The target is an anti-sigma factor antagonist from the Bacteroidota/Chlorobiota group.

Target sequence: MINITKESEKNIHIIKVEGDVDAASSIYLDKAISEALSLGQKRVLIDCNQLEYISSAGLGVFMSYIQDFENSDSRFVLFGLSDRVAGVFEILGLDQLLTIVKTKEEALIRVSNEI

Starting minibinder: RRYRRYTIDELIDAVRDIVREVAGYDVRVARAFYEERLNSIILFLDITDADGNVIDGVAVNKPDGGEARAVITSYDDGISEARAREIMDLIASL

In silico complex, binder last:
């Protein structure tokens, strides 16, 4: 139900999330983000173009890493959310706490800004 | 416009009561905290059946003195759309 792929473009780490992030599958998203932090990745993008569903557990995963990224002076940007999934983030006000953009091009700009 | 102020525990209890009354399920707290940037209590709750299986989830943003906002998204065998809407509407009135 979930597929996670990891890619690197120069100094930018990209985590692509496909399918459903629910209570059972959220651990895989959690591990991918945790691994990026443990490896010292300073610029992390989450590609959500094929993210179809996200539960409260999945939303909680993203929230749990905000402070960790700030503490490590790392950039954490989501892109490609569908309108339906983006609406969930907006209803909860999470778009005010996470950097969310529409396209990979925008995400690359946001993650490359000087710290 | 007068919305009740809650502690985190009070809000969890209020949401638990709504879920139980409307849909007959329990909740389990995955995460609950106050978010200073939003001036809000944020809840991430698992909705559980009698065996403790997670069948759905509810996320809540309750601004201090403001209208709560909630999301339940059920795809298949979770809470029905009608029940989910009723729960979300009741949470919004807290």
């Amino acid at each position: 139900m979930i597929n996670i792929t990891k890619e690197s473009e120069k100094n930018i780490h990209i985590i692509k999330v496909e399918g459903d992030v629910d209570a059972a599958s959220s651990i895989y998203l959690d591990k991918a983000i945790s691994e990026a932090l443990s490896l010292g990745q300073k610029r992390v993008l989450i590609d959500c173009n094929q993210l179809e569903y996200i539960s409260s557990a999945g939303l909680g995963v993203f929230m749990s890493y905000i402070q960790d990224f700030e503490n490590s002076d790392s950039r954490f940007v989501l892109f490609g959310l569908s309108d339906r999934v983006a609406g969930v983030f907006e209803i909860l006000g999470l778009d005010q706490l996470l950097t969310i953009v529409k396209t990979k091009e925008e995400a690359l700009i946001r993650v490359s800004n000087e710290i | 416009r007068r919305y009740r102020r809650y502690t985190i525990d009070e809000l969890i209890d209020a949401v638990r009561d709504i879920v139980r009354e409307v849909a007959g399920y329990d909740v389990r707290v995955a995460r609950a905290f106050y978010e200073e940037r939003l001036n809000s209590i944020i809840l991430f709750l698992d909705i559980t059946d009698a065996d403790g299986n997670v069948i759905d989830g509810v996320a809540v943003n309750k601004p201090d003195g403001g209208e709560a906002r909630a999301v339940i998204t059920s795809y298949d065998d979770g809470i029905s759309e009608a029940r989910a809407r009723e729960i979300m509407d009741l949470i919004a009135s807290l």

All structures and binding outcomes here come from prediction, and none has been measured.

A70I + T73I is predicted to bind better than the starting design. Both mutations lie on the binder's fourth strand. Thr73 hydrogen-bonds to target Tyr53, whereas Ile73 gives up that bonding and packs against target Ser55, Ser56 and Leu59. Ile70, like the alanine before it, only grazes the target. The added nonpolar contact at 73 may explain the gain, though the mutations are not tested apart. Both are kept in what becomes the current lead.

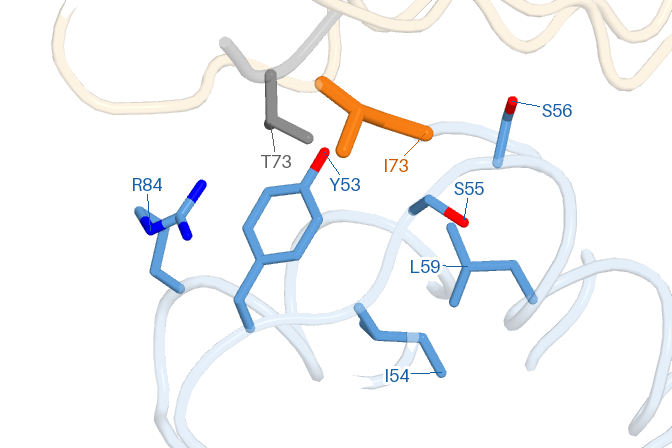
T73I near target Tyr53, Ser55, Ser56 and Leu59, with the old side chain gray, the new one orange and the target's residues blue. Throughout, dashed lines are the polar contacts of just the one model drawn; only those that persist from model to model count as bonds in the text.

D46S, on the second strand, is predicted to be neutral. Asp46 hydrogen-bonds to target Ser56, while the shorter serine merely brushes target Ala23. The backbone of binder Val58 picks up a hydrogen bond to Ser56, which may compensate. Asp46 stays.

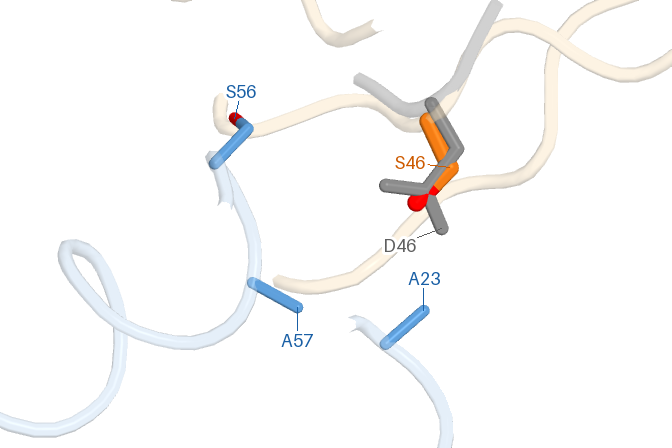
D46S beside target Ala23, Ser56 and Ala57.

The candidate R31Q + I70L is predicted to bind worse. From the first strand, Arg31 forms a salt bridge with target Asp30, hydrogen-bonds to the backbone of Gly60 and lies against Gly60, Val61 and Ser64. Neutral, shorter glutamine retains only the Gly60 packing. Leu70 is as peripheral as Ile70, although binder Ile73 loses target Leu59. Position 31 seems the likelier cause.

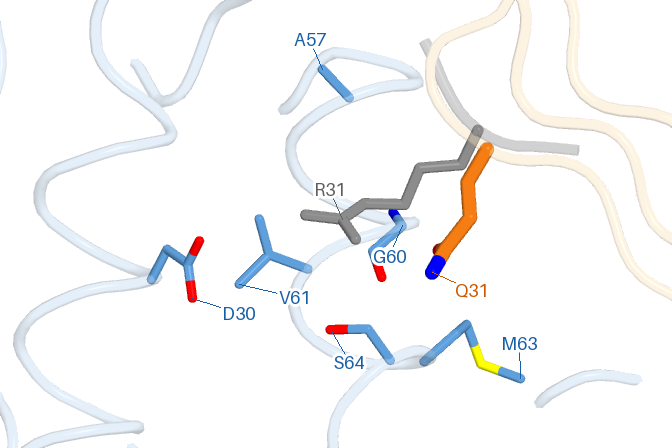
R31Q with target Asp30, Gly60, Val61 and Ser64.

For F44L + V71Y, predicted binding is far worse. Phe44, on the second strand, covers target Ser56, Leu59, Gly60, Met63 and Leu94, of which leucine reaches only Leu59 and Met63. On the fourth strand, Val71 nestles against target Val88, Ile91 and Leu92. Tyrosine gains a hydrogen bond to target Arg84 but loses Leu92, perhaps being too bulky for this nonpolar patch. Either mutation could be responsible.

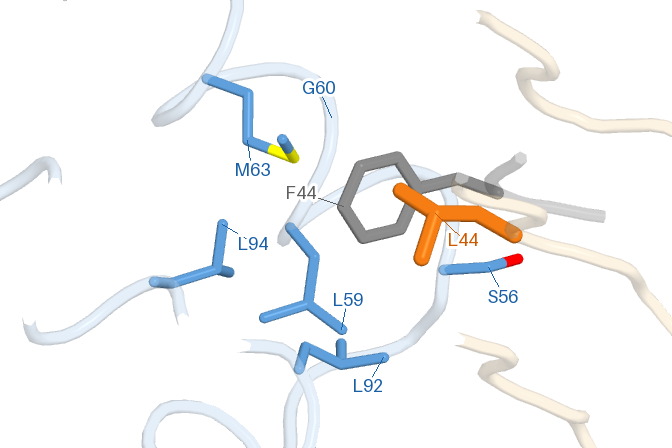
F44L among target Ser56, Leu59, Gly60, Met63 and Leu94.

Y75I is predicted to be neutral. In the current lead, this loop tyrosine rests on target Tyr53 and hydrogen-bonds to target Asp20. Isoleucine preserves the packing without the hydrogen bond, suggesting that neither the ring nor its hydroxyl is required. The mutation is not adopted.

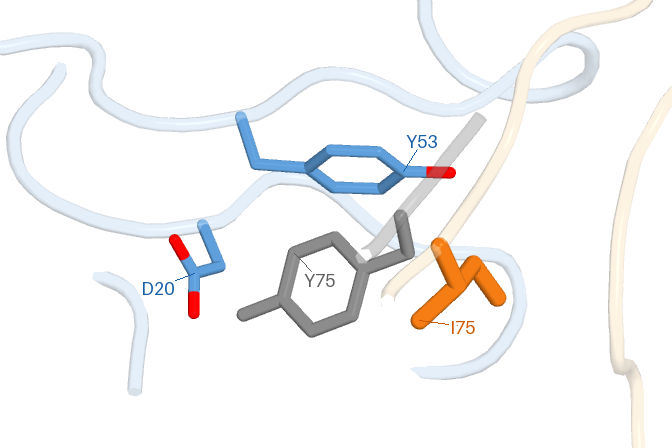
Y75I next to target Asp20 and Tyr53.

I41V is predicted to be beneficial. This second-strand position makes no lasting contact with the target as either residue. Elsewhere, binder Leu38 gains packing on target Gln96 and binder Arg69 on target Gly93, while binder Arg31 loses its hydrogen bond to Gly60. Removing a methyl group may let the sheet settle differently, but the contacts give no clear explanation. Val41 joins the current lead.

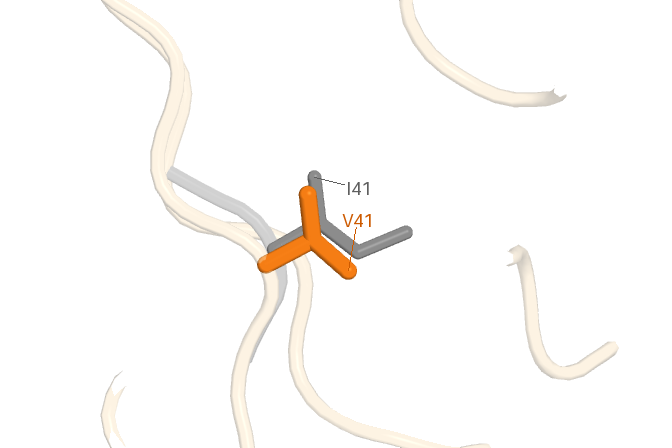
I41V, with no target residue close enough to be drawn.

With N61M + Y75W, the design is predicted to bind far worse. Asn61, on the third strand, hydrogen-bonds to the backbone of target Leu92. Methionine has no amide to do this and makes no stable contact. Trp75 lies against target Arg84 instead of Tyr53, and binder Phe44 loses target Met63. The missing hydrogen bond is a plausible cause, but the large tryptophan may contribute too.

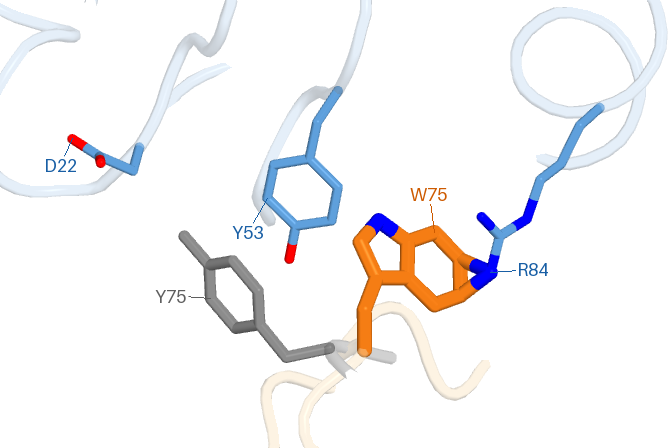
Y75W with target Asp22, Tyr53 and Arg84.

The candidate F33M + I42L is predicted to bind better. On the first strand, Phe33 touches target Met63, and methionine extends that contact to Ser64. On the second strand, Leu42 packs on target Leu94 as isoleucine did. Binder Asp46 loses its hydrogen bond to target Ser56. A flexible methionine may follow the helix surface more closely than a rigid ring, though the credit cannot be divided. Both mutations carry forward.

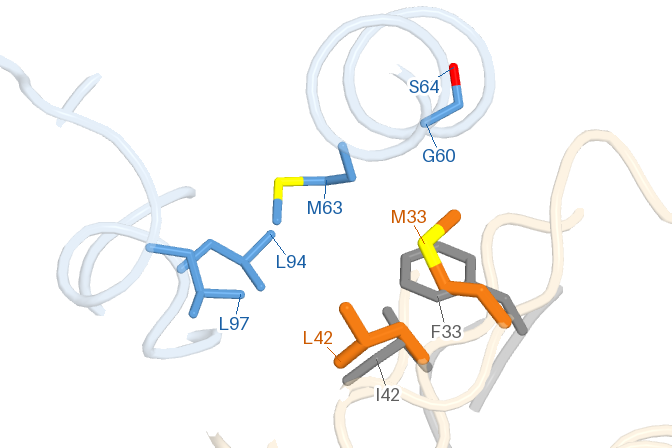
F33M + I42L facing target Met63, Ser64 and Leu94.

S74F is predicted to be neutral. Serine and phenylalanine alike barely reach target Tyr53 from this fourth-strand position, so the ring apparently finds little to bury against. Neighbouring binder Tyr75 gains a hydrogen bond to target Asp22 without evident benefit. Ser74 remains.

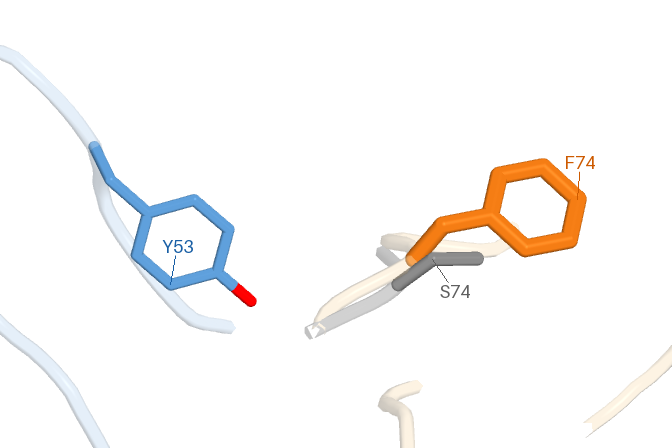
S74F near target Tyr53.

I70A + I73M is also predicted to be neutral. Position 70 stays at the margin of the interface. Met73 keeps the packing on target Ser55, Ser56 and Leu59, adds Val88, and exchanges packing on Tyr53 for a backbone hydrogen bond. Either nonpolar side chain seems able to occupy this site, and the current lead stands.

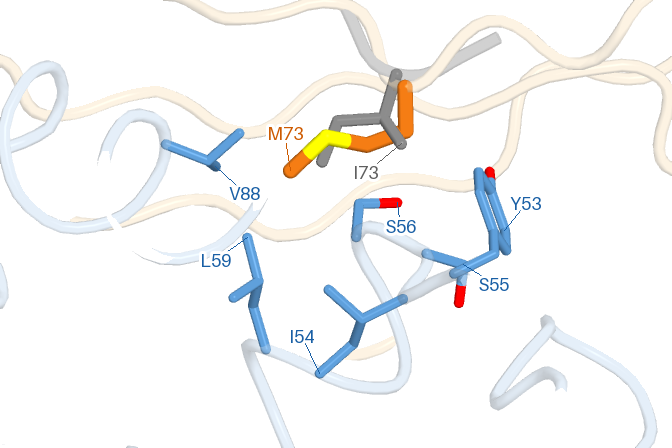
I73M among target Tyr53, Ser55, Ser56, Leu59 and Val88.

Combining I70A + S74F is predicted to leave binding about the same. Ala70 skims target Leu92 and Phe74 skims target Tyr53, while binder Arg69 lets go of target Gly93. Since S74F alone is neutral, Ile70 appears to add little, which points tentatively to T73I as the useful half of the first candidate. Neither mutation is taken up.

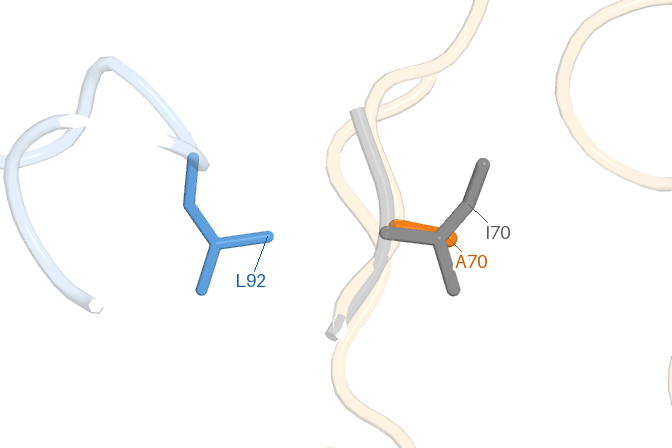
I70A beside target Leu92.

R31L + L38H is predicted to be strongly deleterious. In the current lead, Arg31 pairs with target Asp30 and packs on Gly60, and loop residue Leu38 rests on target Leu97. The mutations remove a charge from the first site and put a polar ring at the second. The candidate cannot be placed on the target with confidence, so its contacts are unknown and neither mutation can be singled out.

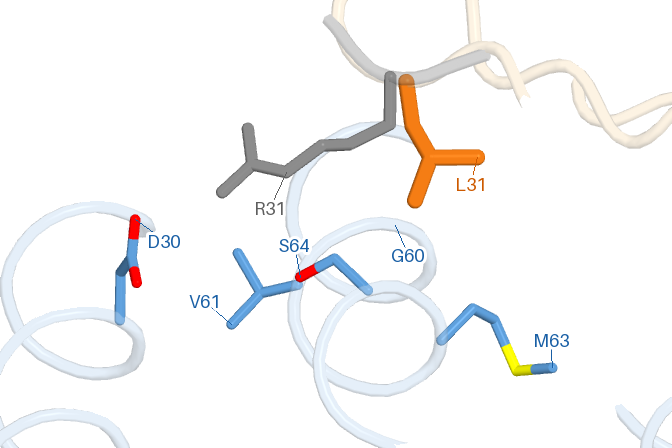
R31L, laid onto the earlier design's pose, with target Asp30 and Gly60.

R20K + F44L is predicted to bind worse. Position 20, in the binder's first helix, stays clear of the target as arginine or lysine. Leu44 holds target Leu59 and Met63 and adds Leu92, but gives up Ser56, Gly60 and Leu94. The salt bridge from binder Arg31 to target Asp30 also disappears. These shifts make F44L the likelier cause, although an indirect effect of Lys20 is possible.

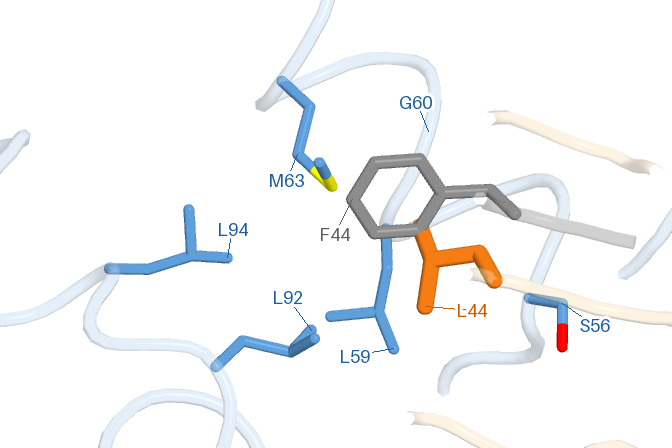
F44L with target Leu59, Gly60, Met63, Leu92 and Leu94.

Predicted binding is far worse for A30G + G57H. On the first strand, Ala30 touches target Ala57, a contact that glycine loses. On the third, Gly57 barely meets target Ser56, while histidine presses against Ser55 and Ser56. Binder Val54 then loses target Ala23, and binder Ile73 loses Ser56. Histidine may crowd a close approach, and glycine may loosen the first strand.

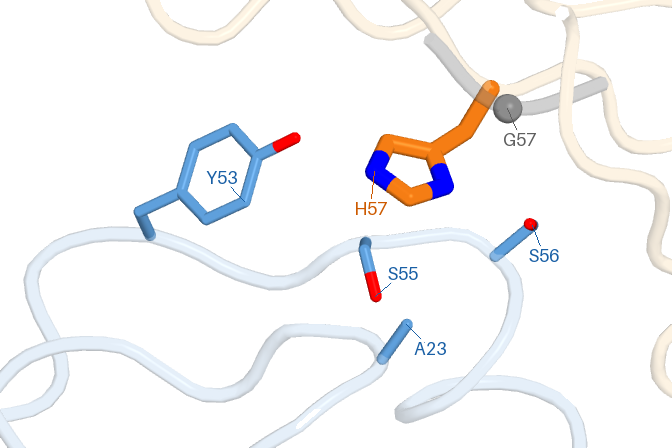
G57H near target Ala23, Ser55 and Ser56.

N61I + R69K is predicted to be strongly deleterious. Isoleucine cannot replace the hydrogen bond from Asn61 to the backbone of target Leu92, and it has no consistent contact. Arg69, on the fourth strand, lies along target Ile91, Leu92 and Gly93, whereas lysine only brushes Ile91 despite having the same charge. Binder Ala59 also loses Leu92. The hold on this part of the target seems to loosen, through either mutation or both.

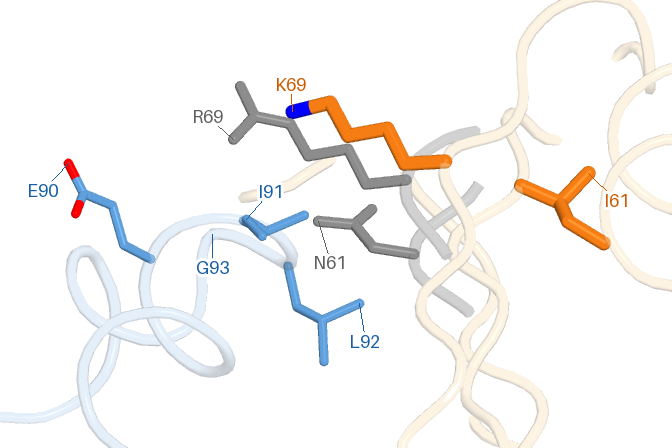
N61I + R69K around target Ile91, Leu92 and Gly93.

F44A + I73A is predicted to be neutral. Ala44 keeps only target Ser56 from the broad footprint of phenylalanine, and Ala73 makes no steady contact. Binder Arg31 loses its salt bridge but gains target Met63, while binder Met33 gains target Ile66. The contacts do not explain why so much packing can go at no apparent cost, and the result argues against treating Phe44, Ile73 or the salt bridge as indispensable. The current lead is unchanged.

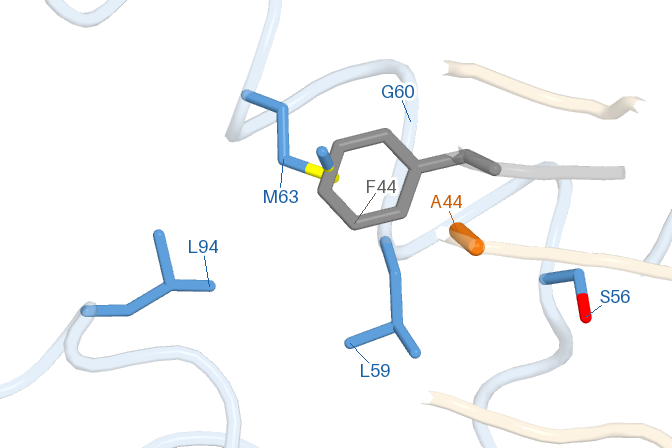
F44A with target Ser56, Leu59, Gly60, Met63 and Leu94.

L45F + A59I is predicted to bind worse. Second-strand residue 45 hydrogen-bonds to target Ser56 through its backbone, which phenylalanine preserves. On the third strand, Ala59 touches target Leu92, and isoleucine adds Ser56 and Leu59. However, binder Phe44 loses target Leu94, Val54 loses target Ala23 and Arg69 loses target Ile91. The extra bulk may displace neighbouring contacts, although which mutation does so is unresolved.

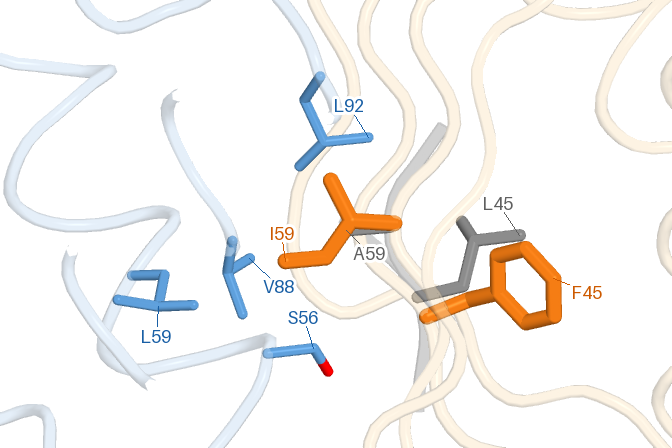
L45F + A59I near target Ser56, Leu59 and Leu92.

E35N + F44L is predicted to be deleterious. First-strand residue 35 packs on target Leu97 as either glutamate or asparagine. Leu44 loses target Gly60 and Leu94 while gaining Leu92, and binder Arg31 again parts from target Asp30. Every candidate with Leu44 is predicted to bind worse, but each has a second mutation. Given the tolerated alanine pair, an awkward fit of branched leucine is more plausible than simple loss of size.

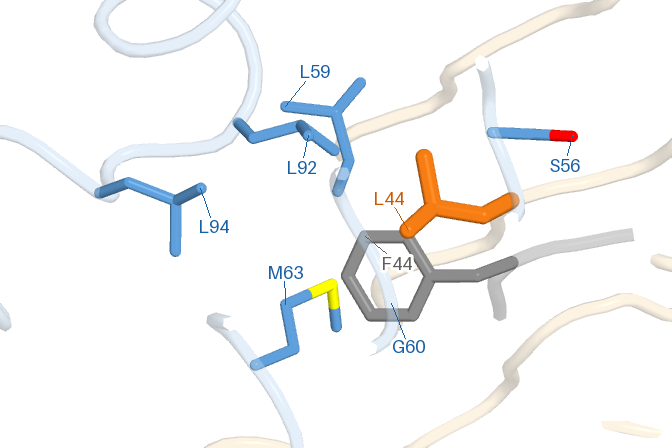
F44L against target Ser56, Leu59, Met63, Leu92 and Leu94.

The best design overall carries F33M + I41V + I42L + A70I + T73I. It has a confidently modelled interface and is predicted to bind far better than the starting design.

Final sequence: RRYRRYTIDELIDAVRDIVREVAGYDVRVARAMYEERLNSVLLFLDITDADGNVIDGVAVNKPDGGEARIVIISYDDGISEARAREIMDLIASL

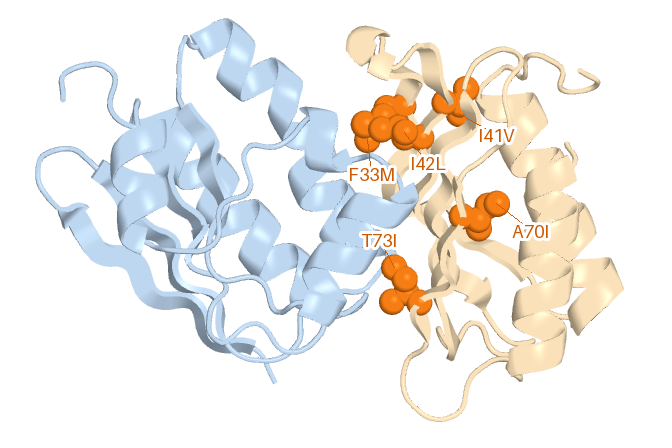
The final complex, with the target pale blue, the binder pale orange and the side chains that differ from the start as orange spheres.

For this target, the predictions favor a sheet that lays mostly nonpolar side chains across the helical surface at Ser56 to Ser64 and Val88 to Leu97. On the binder, that means Met33 against target Met63 and Ser64, Leu42 against Leu94, Phe44 over Leu59 and Gly60, a compact Val71 against Val88, Ile91 and Leu92, and isoleucine or methionine at 73. Alanine at both 44 and 73 is tolerated, though without gain. Val41 is favored for reasons that remain unclear.

Around this patch, the predictions favor keeping binder Asn61 for its hydrogen bond to the backbone of target Leu92, Arg69 along target Ile91 to Gly93, and Arg31 near target Asp30 and Gly60. Binder Ala30, Gly57 and Ala59 appear best left as they are where the chains come close, while positions 46, 70 and 74 allow some variation, and 75 accepts isoleucine.

The changes to avoid are leucine at 44, nonpolar replacements for Asn61, loss of arginine at 31, and added bulk at 57, 59 or 71. Each comes from paired mutations, so these warnings are inferences about predicted binding rather than isolated effects.